Mutating an antibody against an Enterococcus tetratricopeptide repeat protein

The surface this antibody covered was a mostly helical patch on a tetratricopeptide repeat protein from Enterococcus. Lysines and arginines lined one stretch, a glutamate and a glutamine sat on another, and isoleucines, a leucine and a tyrosine offered nonpolar footing among them. All structures and outcomes here were computed rather than measured.

Target sequence: MDKYLLNSTYIPLLISAKSCLEKRDFYLANKKILSAIHACFDRPEAYNLLGICYELQGKRKEAIKYFRISYFYDQSFVPASVNLQRIIENINKEIDFGI

Starting antibody variable domains: VH: QVQLPESGPRLVKPSETLSLTCSVSGESIDNEDYLYTWIRQHPGKGLEWIGNILPGGKTNYSPSLKTRLTISIDTSKNQFYLRLNSATAADTAVYYCARAFHLDDGSGVTIEIILVWGQGTTVTVSS VL: DIVMTQSPLSLPVTPGEPASISCRSSQSLVSSDGYTLLDWYLQKPGQSPQLLIYLALVLRSGVPDRFSGSGSGTYFTLKISRVEAEDVGVYYCMQSVESPYTFGQGTKVEIK

Structure prediction before any mutation:
Amino acid sequence: MDKYLLNSTYIPLLISAKSCLEKRDFYLANKKILSAIHACFDRPEAYNLLGICYELQGKRKEAIKYFRISYFYDQSFVPASVNLQRIIENINKEIDFGI
Amino acid sequence: QVQLPESGPRLVKPSETLSLTCSVSGESIDNEDYLYTWIRQHPGKGLEWIGNILPGGKTNYSPSLKTRLTISIDTSKNQFYLRLNSATAADTAVYYCARAFHLDDGSGVTIEIILVWGQGTTVTVSS
Amino acid sequence: DIVMTQSPLSLPVTPGEPASISCRSSQSLVSSDGYTLLDWYLQKPGQSPQLLIYLALVLRSGVPDRFSGSGSGTYFTLKISRVEAEDVGVYYCMQSVESPYTFGQGTKVEIK
């Protein structure tokens, strides 16, 4: 992946999306996350945020789907496995935004 | 922590009903994120799924046992049950109750990830 | 019924060395919603089974990271990067894509 695209586009979109999720602006969060995926489709971070976006909307099935996709792209990306474990195993931990 | 002790008679005569109780402790059984499952293990053999039940009472049964099998739930007692009619020697096994995560798609169980197993109880069917 | 076939059925191991167990299914374990519904359980001697890996890839919380799962479709692998004495027991794969849910025959892992 282009280092410039990562630093100038992907990471700023993730930071902005996290802020939107914290404010529960799911429409704007979704737009920013999808733009991040468009920039870098094979990194785990944006899919993890998409899972969180669905979880906060009460859409558990979709949340698990995107956490699994995040984990598929990088099995060493701990946030995705933490979020899957939280939901499936009912573990009392905070949401792991991964950023 | 959720625990699932099994209880019931350990010796059952042929043609009688095998009847087991699973008592769920540590959390309410009335939570739609979970389903409850019976699994058995025949002597010296592997694991066999018997069937499951949701808190609302919906069941799924192994086809090989379906005509003899009843699984039921009592949320007020935090228990679920196994009844297997017309027992034979082939029903001799260790019986486990278990708690599984499931996703509800509005039409039935689509995922069963078994998170917690009971300690198991041996049931012998013999005259 | 989906038939689950494990290999090997017996796996003697030396502590500190890697181990690998395979599980094949008679049909795809990918659900209509895209989940791979394959789980791994370990039954230690004298104990009930316990979940190690779910959705083919995800380690149960508290399971050491020397365990890993891989595979998709009809072929799946559980690996132990460095076997320890506490890893002995019978490993089972299980599918939950289609009722009746079925287990593999088990792979007995023991110290040689």

Antibody residues are marked HC for heavy chain or LC for light chain, and unmarked numbered residues belong to the target. Numbering runs sequentially along each chain. The antibody's binding loops are H1 to H3 and L1 to L3. Each step mutated the parent sequence, meaning the best design up to that point.

Step 1. LC Val58→Lys replaced an L2 residue that rested against the target's Tyr71 and Leu84. With this mutation applied, binding was predicted to weaken, and it was dropped. The lysine hydrogen-bonded to Ser81 instead, while neighbouring LC Leu57 lost its hold on Tyr71. A long, charged side chain probably suited this nonpolar spot less well than compact valine.

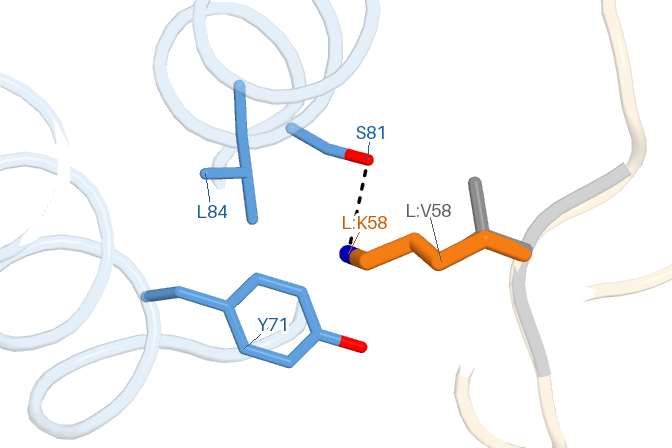
LC Val58→Lys near Tyr71, Ser81 and Leu84, with the old binder laid onto the new pose, the old side chain gray, the new one orange and target residues blue. Dashes in these pictures mark polar contacts in a single prediction; the text follows the consensus of the predictions, so the two can differ.

Step 2. HC Asp33→His/HC Phe101→Pro/LC Leu59→Tyr changed, respectively, a salt-bridge partner of Arg60, a ring lying against Arg60, Ile64 and Ile88, and a residue whose backbone bonded to Gln85. Modelled binding dropped sharply, and the parent sequence stayed. The variant could not be placed reliably on the target. Losing the salt bridge or the ring could have hurt, but no single mutation could be blamed.

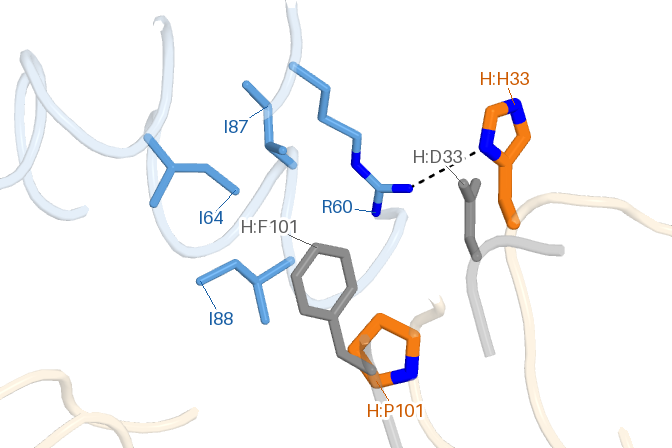
HC Asp33→His/HC Phe101→Pro with Arg60, Ile64, Ile87 and Ile88.

Step 3. LC Leu57→Phe enlarged an L2 residue that met Tyr71 through both packing and a backbone hydrogen bond. Binding was expected to be comparable, so leucine stayed. Phenylalanine preserved those contacts and also reached Gln75, suggesting that there was room for a ring but little to gain from one.

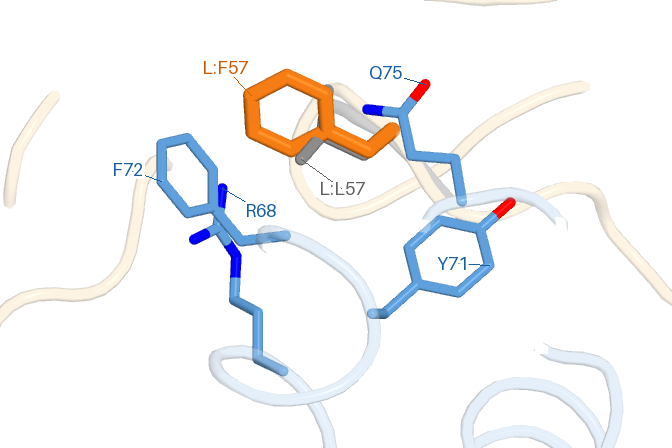
LC Leu57→Phe with Arg68, Tyr71, Phe72 and Gln75.

Step 4. HC Asp105→Tyr/LC Tyr54→Arg/LC Leu57→Ile altered an H3 aspartate that grazed Lys61, a framework tyrosine that lay against Ile88 and hydrogen-bonded to Glu89, and the leucine on Tyr71. In the model, the combination seemed strongly unfavorable to binding, and it was discarded. No trustworthy arrangement of the complex emerged, so contacts could not explain the result.

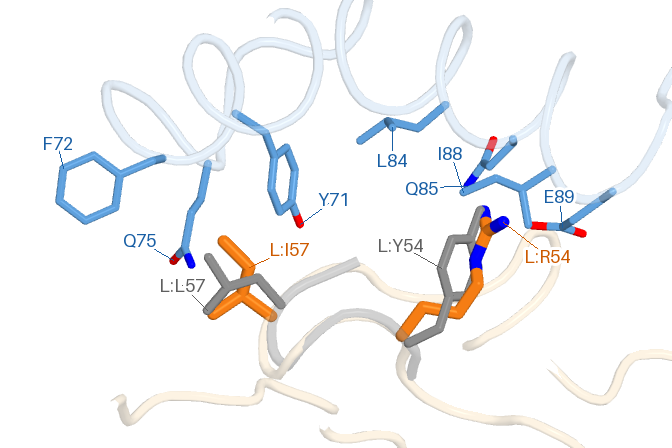
LC Tyr54→Arg/LC Leu57→Ile laid onto the earlier design's pose, near Tyr71, Phe72, Ile88 and Glu89.

Step 5. LC Leu59→Arg/LC Arg60→Lys changed adjacent L2 residues, the first bonded through its backbone to Gln85 and the second salt-bridged to Glu89. With both installed, the antibody was predicted to be a superior binder, and it became the parent sequence. The backbone of LC Arg59 bonded to Tyr71, while LC Lys60 only brushed Glu89. Farther away, HC Phe101 gained packing against Ile87 and HC Asp105 formed a salt bridge with Lys61. The benefit may have come from a resettling of the whole interface, and neither mutation could be credited alone.

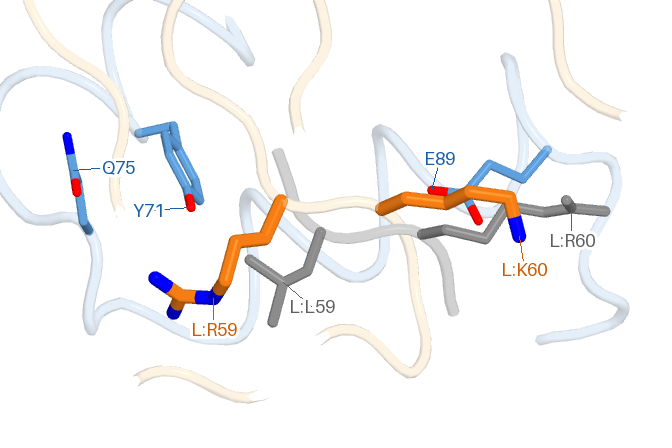
LC Leu59→Arg/LC Arg60→Lys with Tyr71, Gln75 and Glu89.

Step 6. LC Tyr35→Gln/LC Tyr54→Glu removed an L1 ring that lay along Lys61 and Lys65, together with the framework ring on Ile88 and Glu89. Once they were introduced, the antibody became a much weaker binder in the model, and the pair was rejected. The glutamine made only glancing contacts, and the new glutamate sat close to Glu89. Repulsion between those negative charges plausibly added to the cost of lost packing.

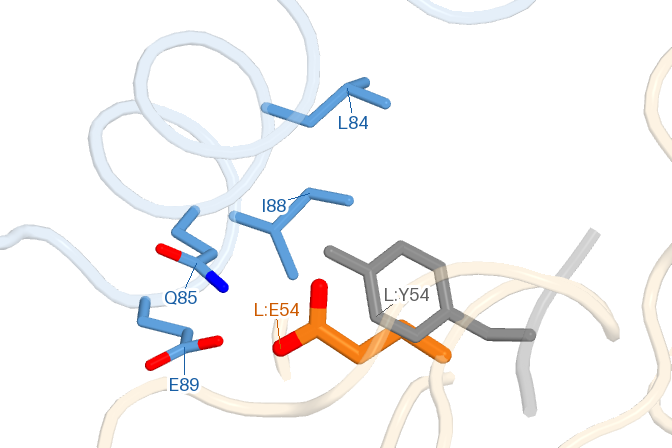
LC Tyr54→Glu with Leu84, Gln85, Ile88 and Glu89.

Step 7. HC Val109→Asp/LC Tyr35→Asp put acids in place of an H3 valine, whose backbone bonded to Lys61, and the same L1 tyrosine. Predicted binding persisted about unchanged, and the parent sequence was retained. HC Asp109 kept the backbone bond and LC Asp35 formed a salt bridge with Arg68, but L2 lost contacts with Arg68 and Tyr71. The gains and losses may have cancelled.

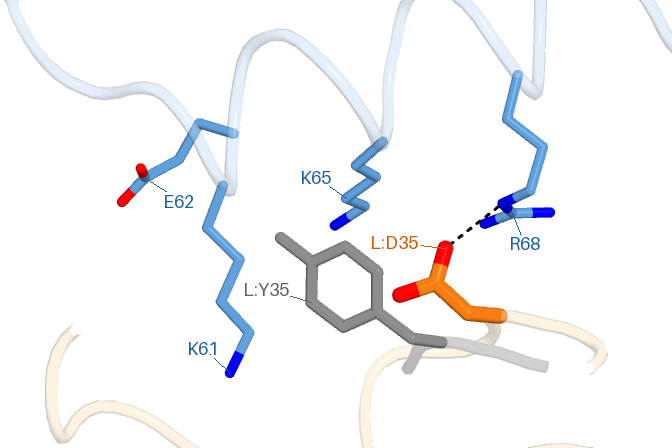
LC Tyr35→Asp with Lys61, Glu62, Lys65 and Arg68.

Step 8. LC Tyr54→Met/LC Arg59→Asp exchanged the ring on Ile88 and Glu89 for a flexible chain and reversed the charge of the residue backbone-bonded to Tyr71. Binding fell steeply, according to the model, and neither mutation was kept. The antibody's placement was too uncertain to read contacts from. As in steps 4 and 6, losing LC Tyr54 was a suspect, though it had not been changed alone.

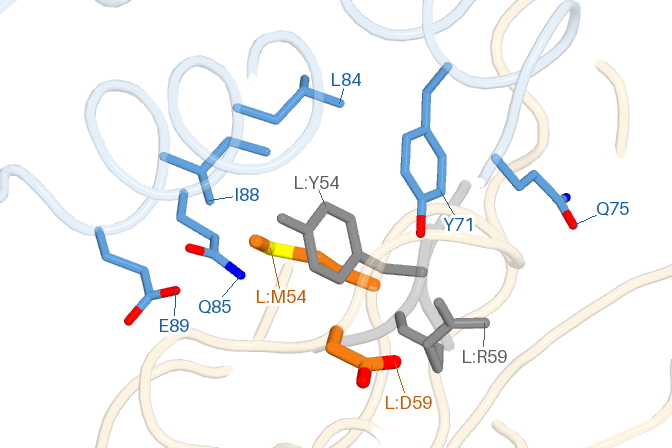
LC Tyr54→Met/LC Arg59→Asp with Tyr71, Gln85, Ile88 and Glu89.

Step 9. HC Ser107→Tyr enlarged a small H3 residue that hydrogen-bonded to Lys61. With this change made, binding was expected to be poorer, so serine stayed. The tyrosine found no lasting contact with the target, and the bond from LC Arg59 to Tyr71 also disappeared. Serine's short reach probably placed its hydroxyl where tyrosine's could not go.

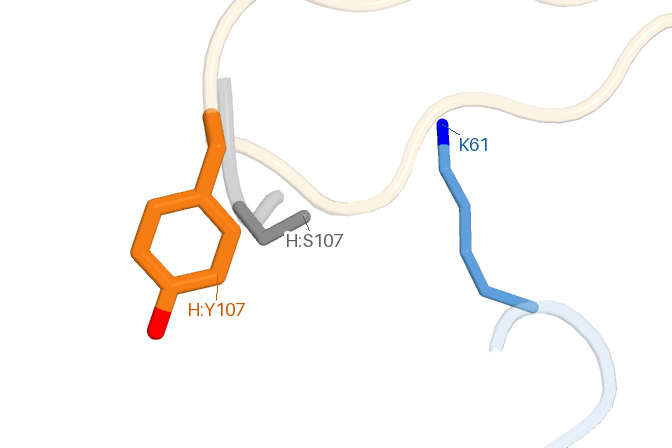
HC Ser107→Tyr with Lys61.

Step 10. LC Tyr35→Ile replaced the L1 ring that leaned on Lys61 and Lys65 and hydrogen-bonded to the Lys61 backbone. Placed in the parent sequence, it seemed highly favorable to modelled binding and was carried forward. Isoleucine gave up that hydrogen bond but still packed against both lysines, and LC Asp33 gained a backbone hydrogen bond to Lys65. Lysine has a long hydrocarbon stem, and a compact nonpolar partner may have fitted those stems while letting the loop settle.

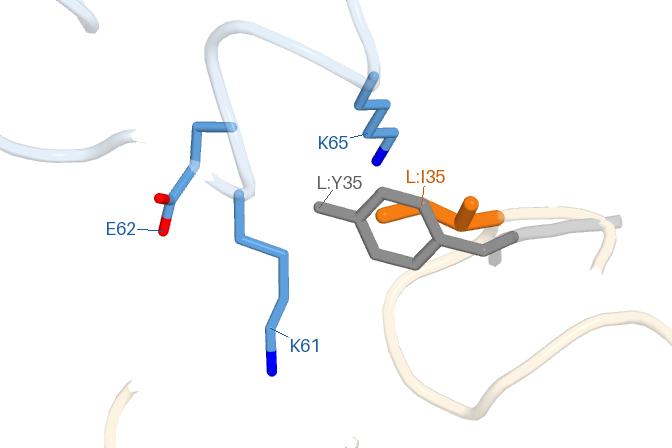
LC Tyr35→Ile with Lys61, Glu62 and Lys65.

Step 11. HC Leu103→Trp/HC Ser107→Tyr/LC Leu57→Met changed an H3 leucine against Arg60 and Lys61, the serine bonded to Lys61, and an L2 leucine against Arg68, Tyr71 and Phe72. With these installed, the antibody was computed to be a far inferior binder and was set aside. Tryptophan lay against Arg68 instead, tyrosine had no stable partner, and methionine touched Tyr71 and Gln75. HC Asp105 also lost its salt bridge, suggesting that the added bulk had pulled H3 off Lys61.

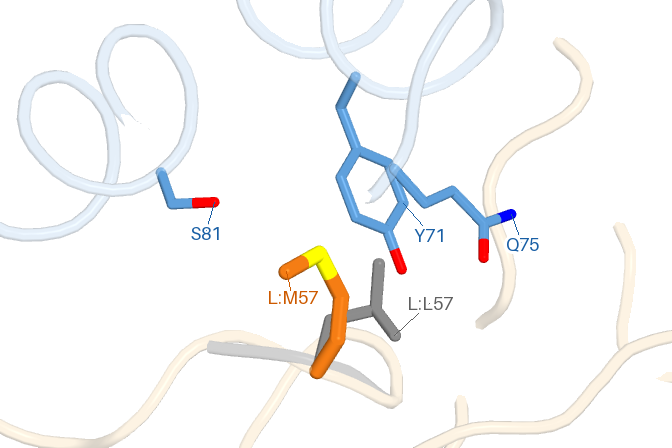
LC Leu57→Met near Tyr71, Gln75 and Ser81, with the old binder laid onto the new pose.

Step 12. LC Ile35→Glu put a charge where isoleucine had packed against Lys61 and Lys65. Once it was introduced, the antibody became a weaker predicted binder, so isoleucine remained. Glutamate formed a salt bridge with Arg68 and bonded to the Lys65 backbone, while LC Asp33 lost its own bond to Lys65. The new polar contacts apparently did not repay the lost packing, perhaps because charged groups must shed water to pair.

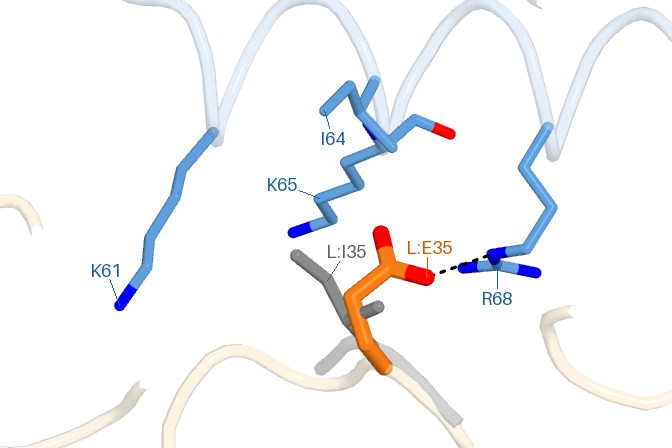
LC Ile35→Glu with Lys61, Ile64, Lys65 and Arg68.

Step 13. HC Gly56→Arg added a long side chain at an H2 position that had no consistent contact with the target. With it applied, binding was predicted to stay about the same, and it was not adopted. Arginine made no lasting contact either, probably because the position lay too far from the interface.

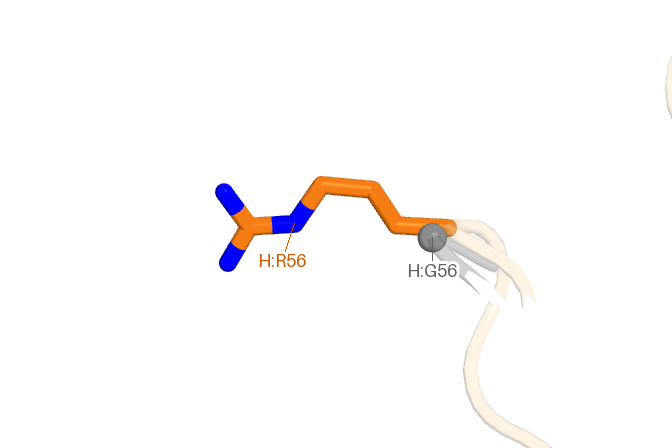
HC Gly56→Arg, with no target residue near enough to be drawn.

Step 14. LC Ser61→Pro replaced an L2 serine that touched Gln85 and hydrogen-bonded to Glu89 through both backbone and side chain. Computed binding dropped heavily, and the mutation was discarded. Proline rested against Gln85 and Glu89 without those bonds, and LC Tyr54 also lost its grip on Glu89. Proline has neither a backbone NH nor a hydroxyl, which likely left the target's carboxylate short of donors.

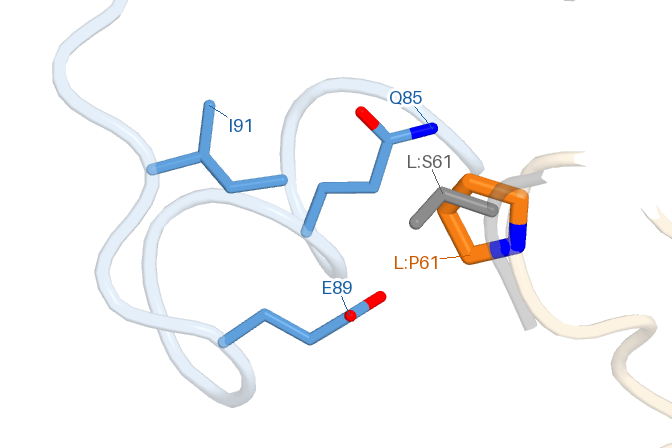
LC Ser61→Pro with Gln85, Glu89 and Ile91.

Step 15. HC Leu115→Ile/LC Ala56→Gly/LC Leu57→Ile changed an H3 leucine against Ile88 and Glu89, an alanine that skimmed Arg68, and the leucine on Arg68, Tyr71 and Phe72. Binding was expected to be better, and this variant became the parent sequence. HC Ile115 packed against Ile88 only, the two LC positions kept their partners, and LC Ile35 lost its packing against Lys65. These contacts did not explain the gain, which may have reflected subtler changes in shape or loop flexibility.

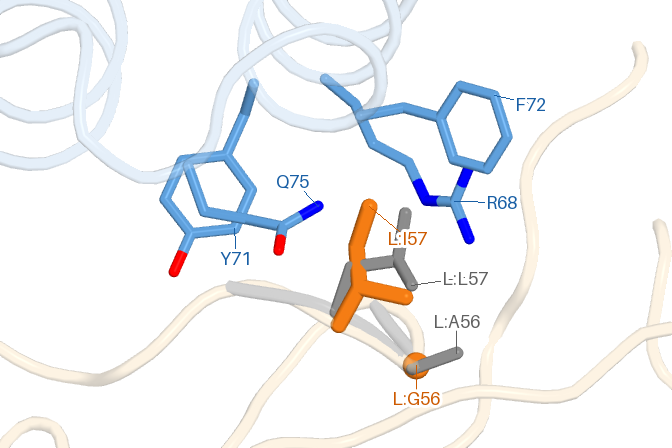
LC Ala56→Gly/LC Leu57→Ile with Arg68, Tyr71, Phe72 and Gln75.

Step 16. HC Leu103→Pro/LC Thr36→Ser altered the leucine on Arg60 and Lys61 and an L1 threonine at the edge of Arg68. The pair seemed unfavorable to binding in the model and was not kept. Proline packed against Lys61 alone, and serine remained marginal. HC Ile111 came off Ile64, while LC Ile35 traded Lys61 for Lys65. Proline's shorter reach and constrained backbone may have disturbed H3.

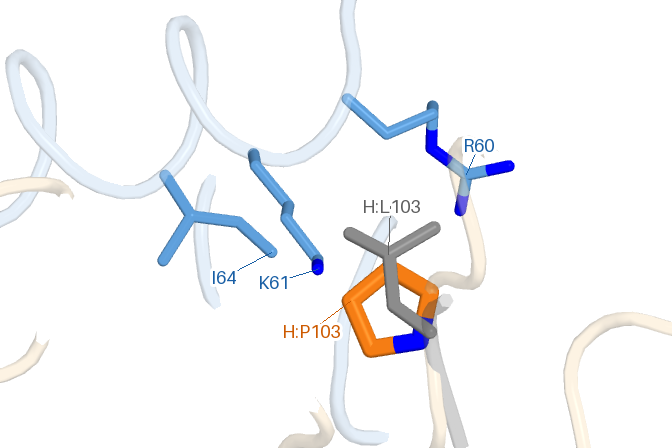
HC Leu103→Pro with Arg60, Lys61 and Ile64.

Step 17. HC Tyr34→Val/HC Leu103→Phe/LC Ile35→Leu changed an H1 tyrosine that packed against and hydrogen-bonded to Asn90, the same H3 leucine, and the isoleucine on Lys61. With these installed, the antibody was predicted to be an inferior binder, and the parent sequence stood. Valine lost Asn90, phenylalanine kept Arg60 and Lys61, and LC Leu35 shifted to Ile64 and Lys65. The missing Asn90 contact may have contributed, as may a lost bond between LC Asp33 and Lys65.

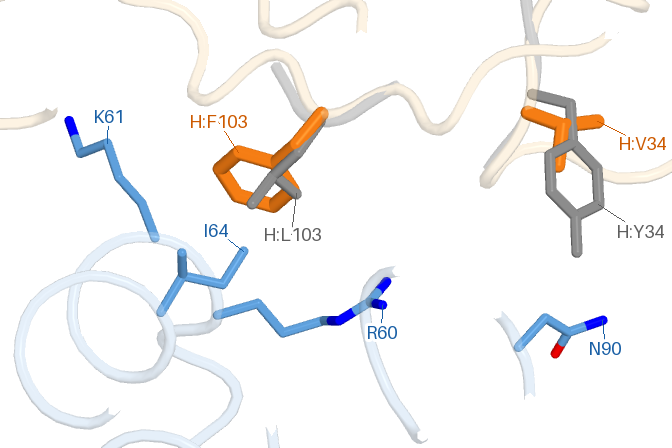
HC Tyr34→Val/HC Leu103→Phe with Arg60, Lys61, Ile64 and Asn90.

The best design came from step 15 and carried HC Leu115→Ile/LC Tyr35→Ile/LC Ala56→Gly/LC Leu57→Ile/LC Leu59→Arg/LC Arg60→Lys. Its interface was modelled with confidence, and its predicted binding was far better than that of the starting antibody.

Final sequence: VH: QVQLPESGPRLVKPSETLSLTCSVSGESIDNEDYLYTWIRQHPGKGLEWIGNILPGGKTNYSPSLKTRLTISIDTSKNQFYLRLNSATAADTAVYYCARAFHLDDGSGVTIEIIIVWGQGTTVTVSS VL: DIVMTQSPLSLPVTPGEPASISCRSSQSLVSSDGITLLDWYLQKPGQSPQLLIYLGIVRKSGVPDRFSGSGSGTYFTLKISRVEAEDVGVYYCMQSVESPYTFGQGTKVEIK

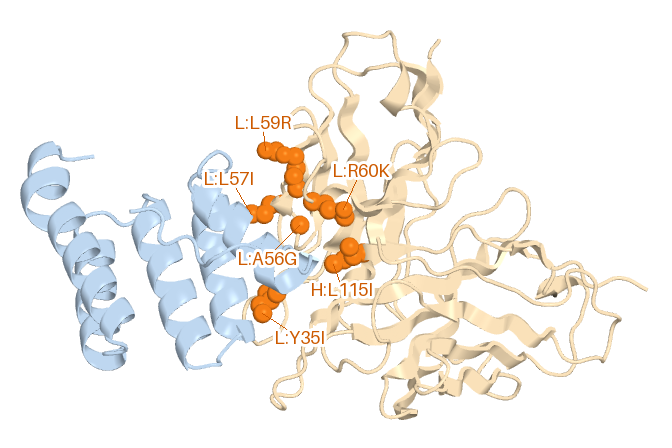
The whole final complex, with the target pale blue, the antibody pale orange and side chains that differ from the start as orange spheres.

On this target's basic stretch, the predictions favored a mix of polar partners and nonpolar packing. HC Asp33 paired with Arg60, while HC Asp105, LC Asp33 and the small HC Ser107 surrounded Lys61. HC Leu103 and LC Ile35 supplied the packing, and isoleucine in place of LC Tyr35 was the only mutation to improve predicted binding on its own.

Across the nonpolar part of the site, the favored design kept HC Phe101 and the H3 isoleucines over Ile64, Ile87 and Ile88, with LC Ile57 and LC Val58 on Tyr71. LC Arg59, which arrived together with LC Lys60, added a backbone bond there. Glu89 appeared to want hydrogen-bond donors, supplied by LC Ser61 and LC Tyr54, and HC Tyr34 engaged Asn90.

The predictions argued against lysine at LC 58, glutamate in place of LC Ile35, tyrosine at HC 107 and especially proline at LC 61. Replacing LC Tyr54, HC Phe101 or HC Leu103 also looked risky, although that evidence came only from combined mutations. Despite the target's many charges, a new salt bridge was not enough to improve predicted binding when it came at the cost of packing.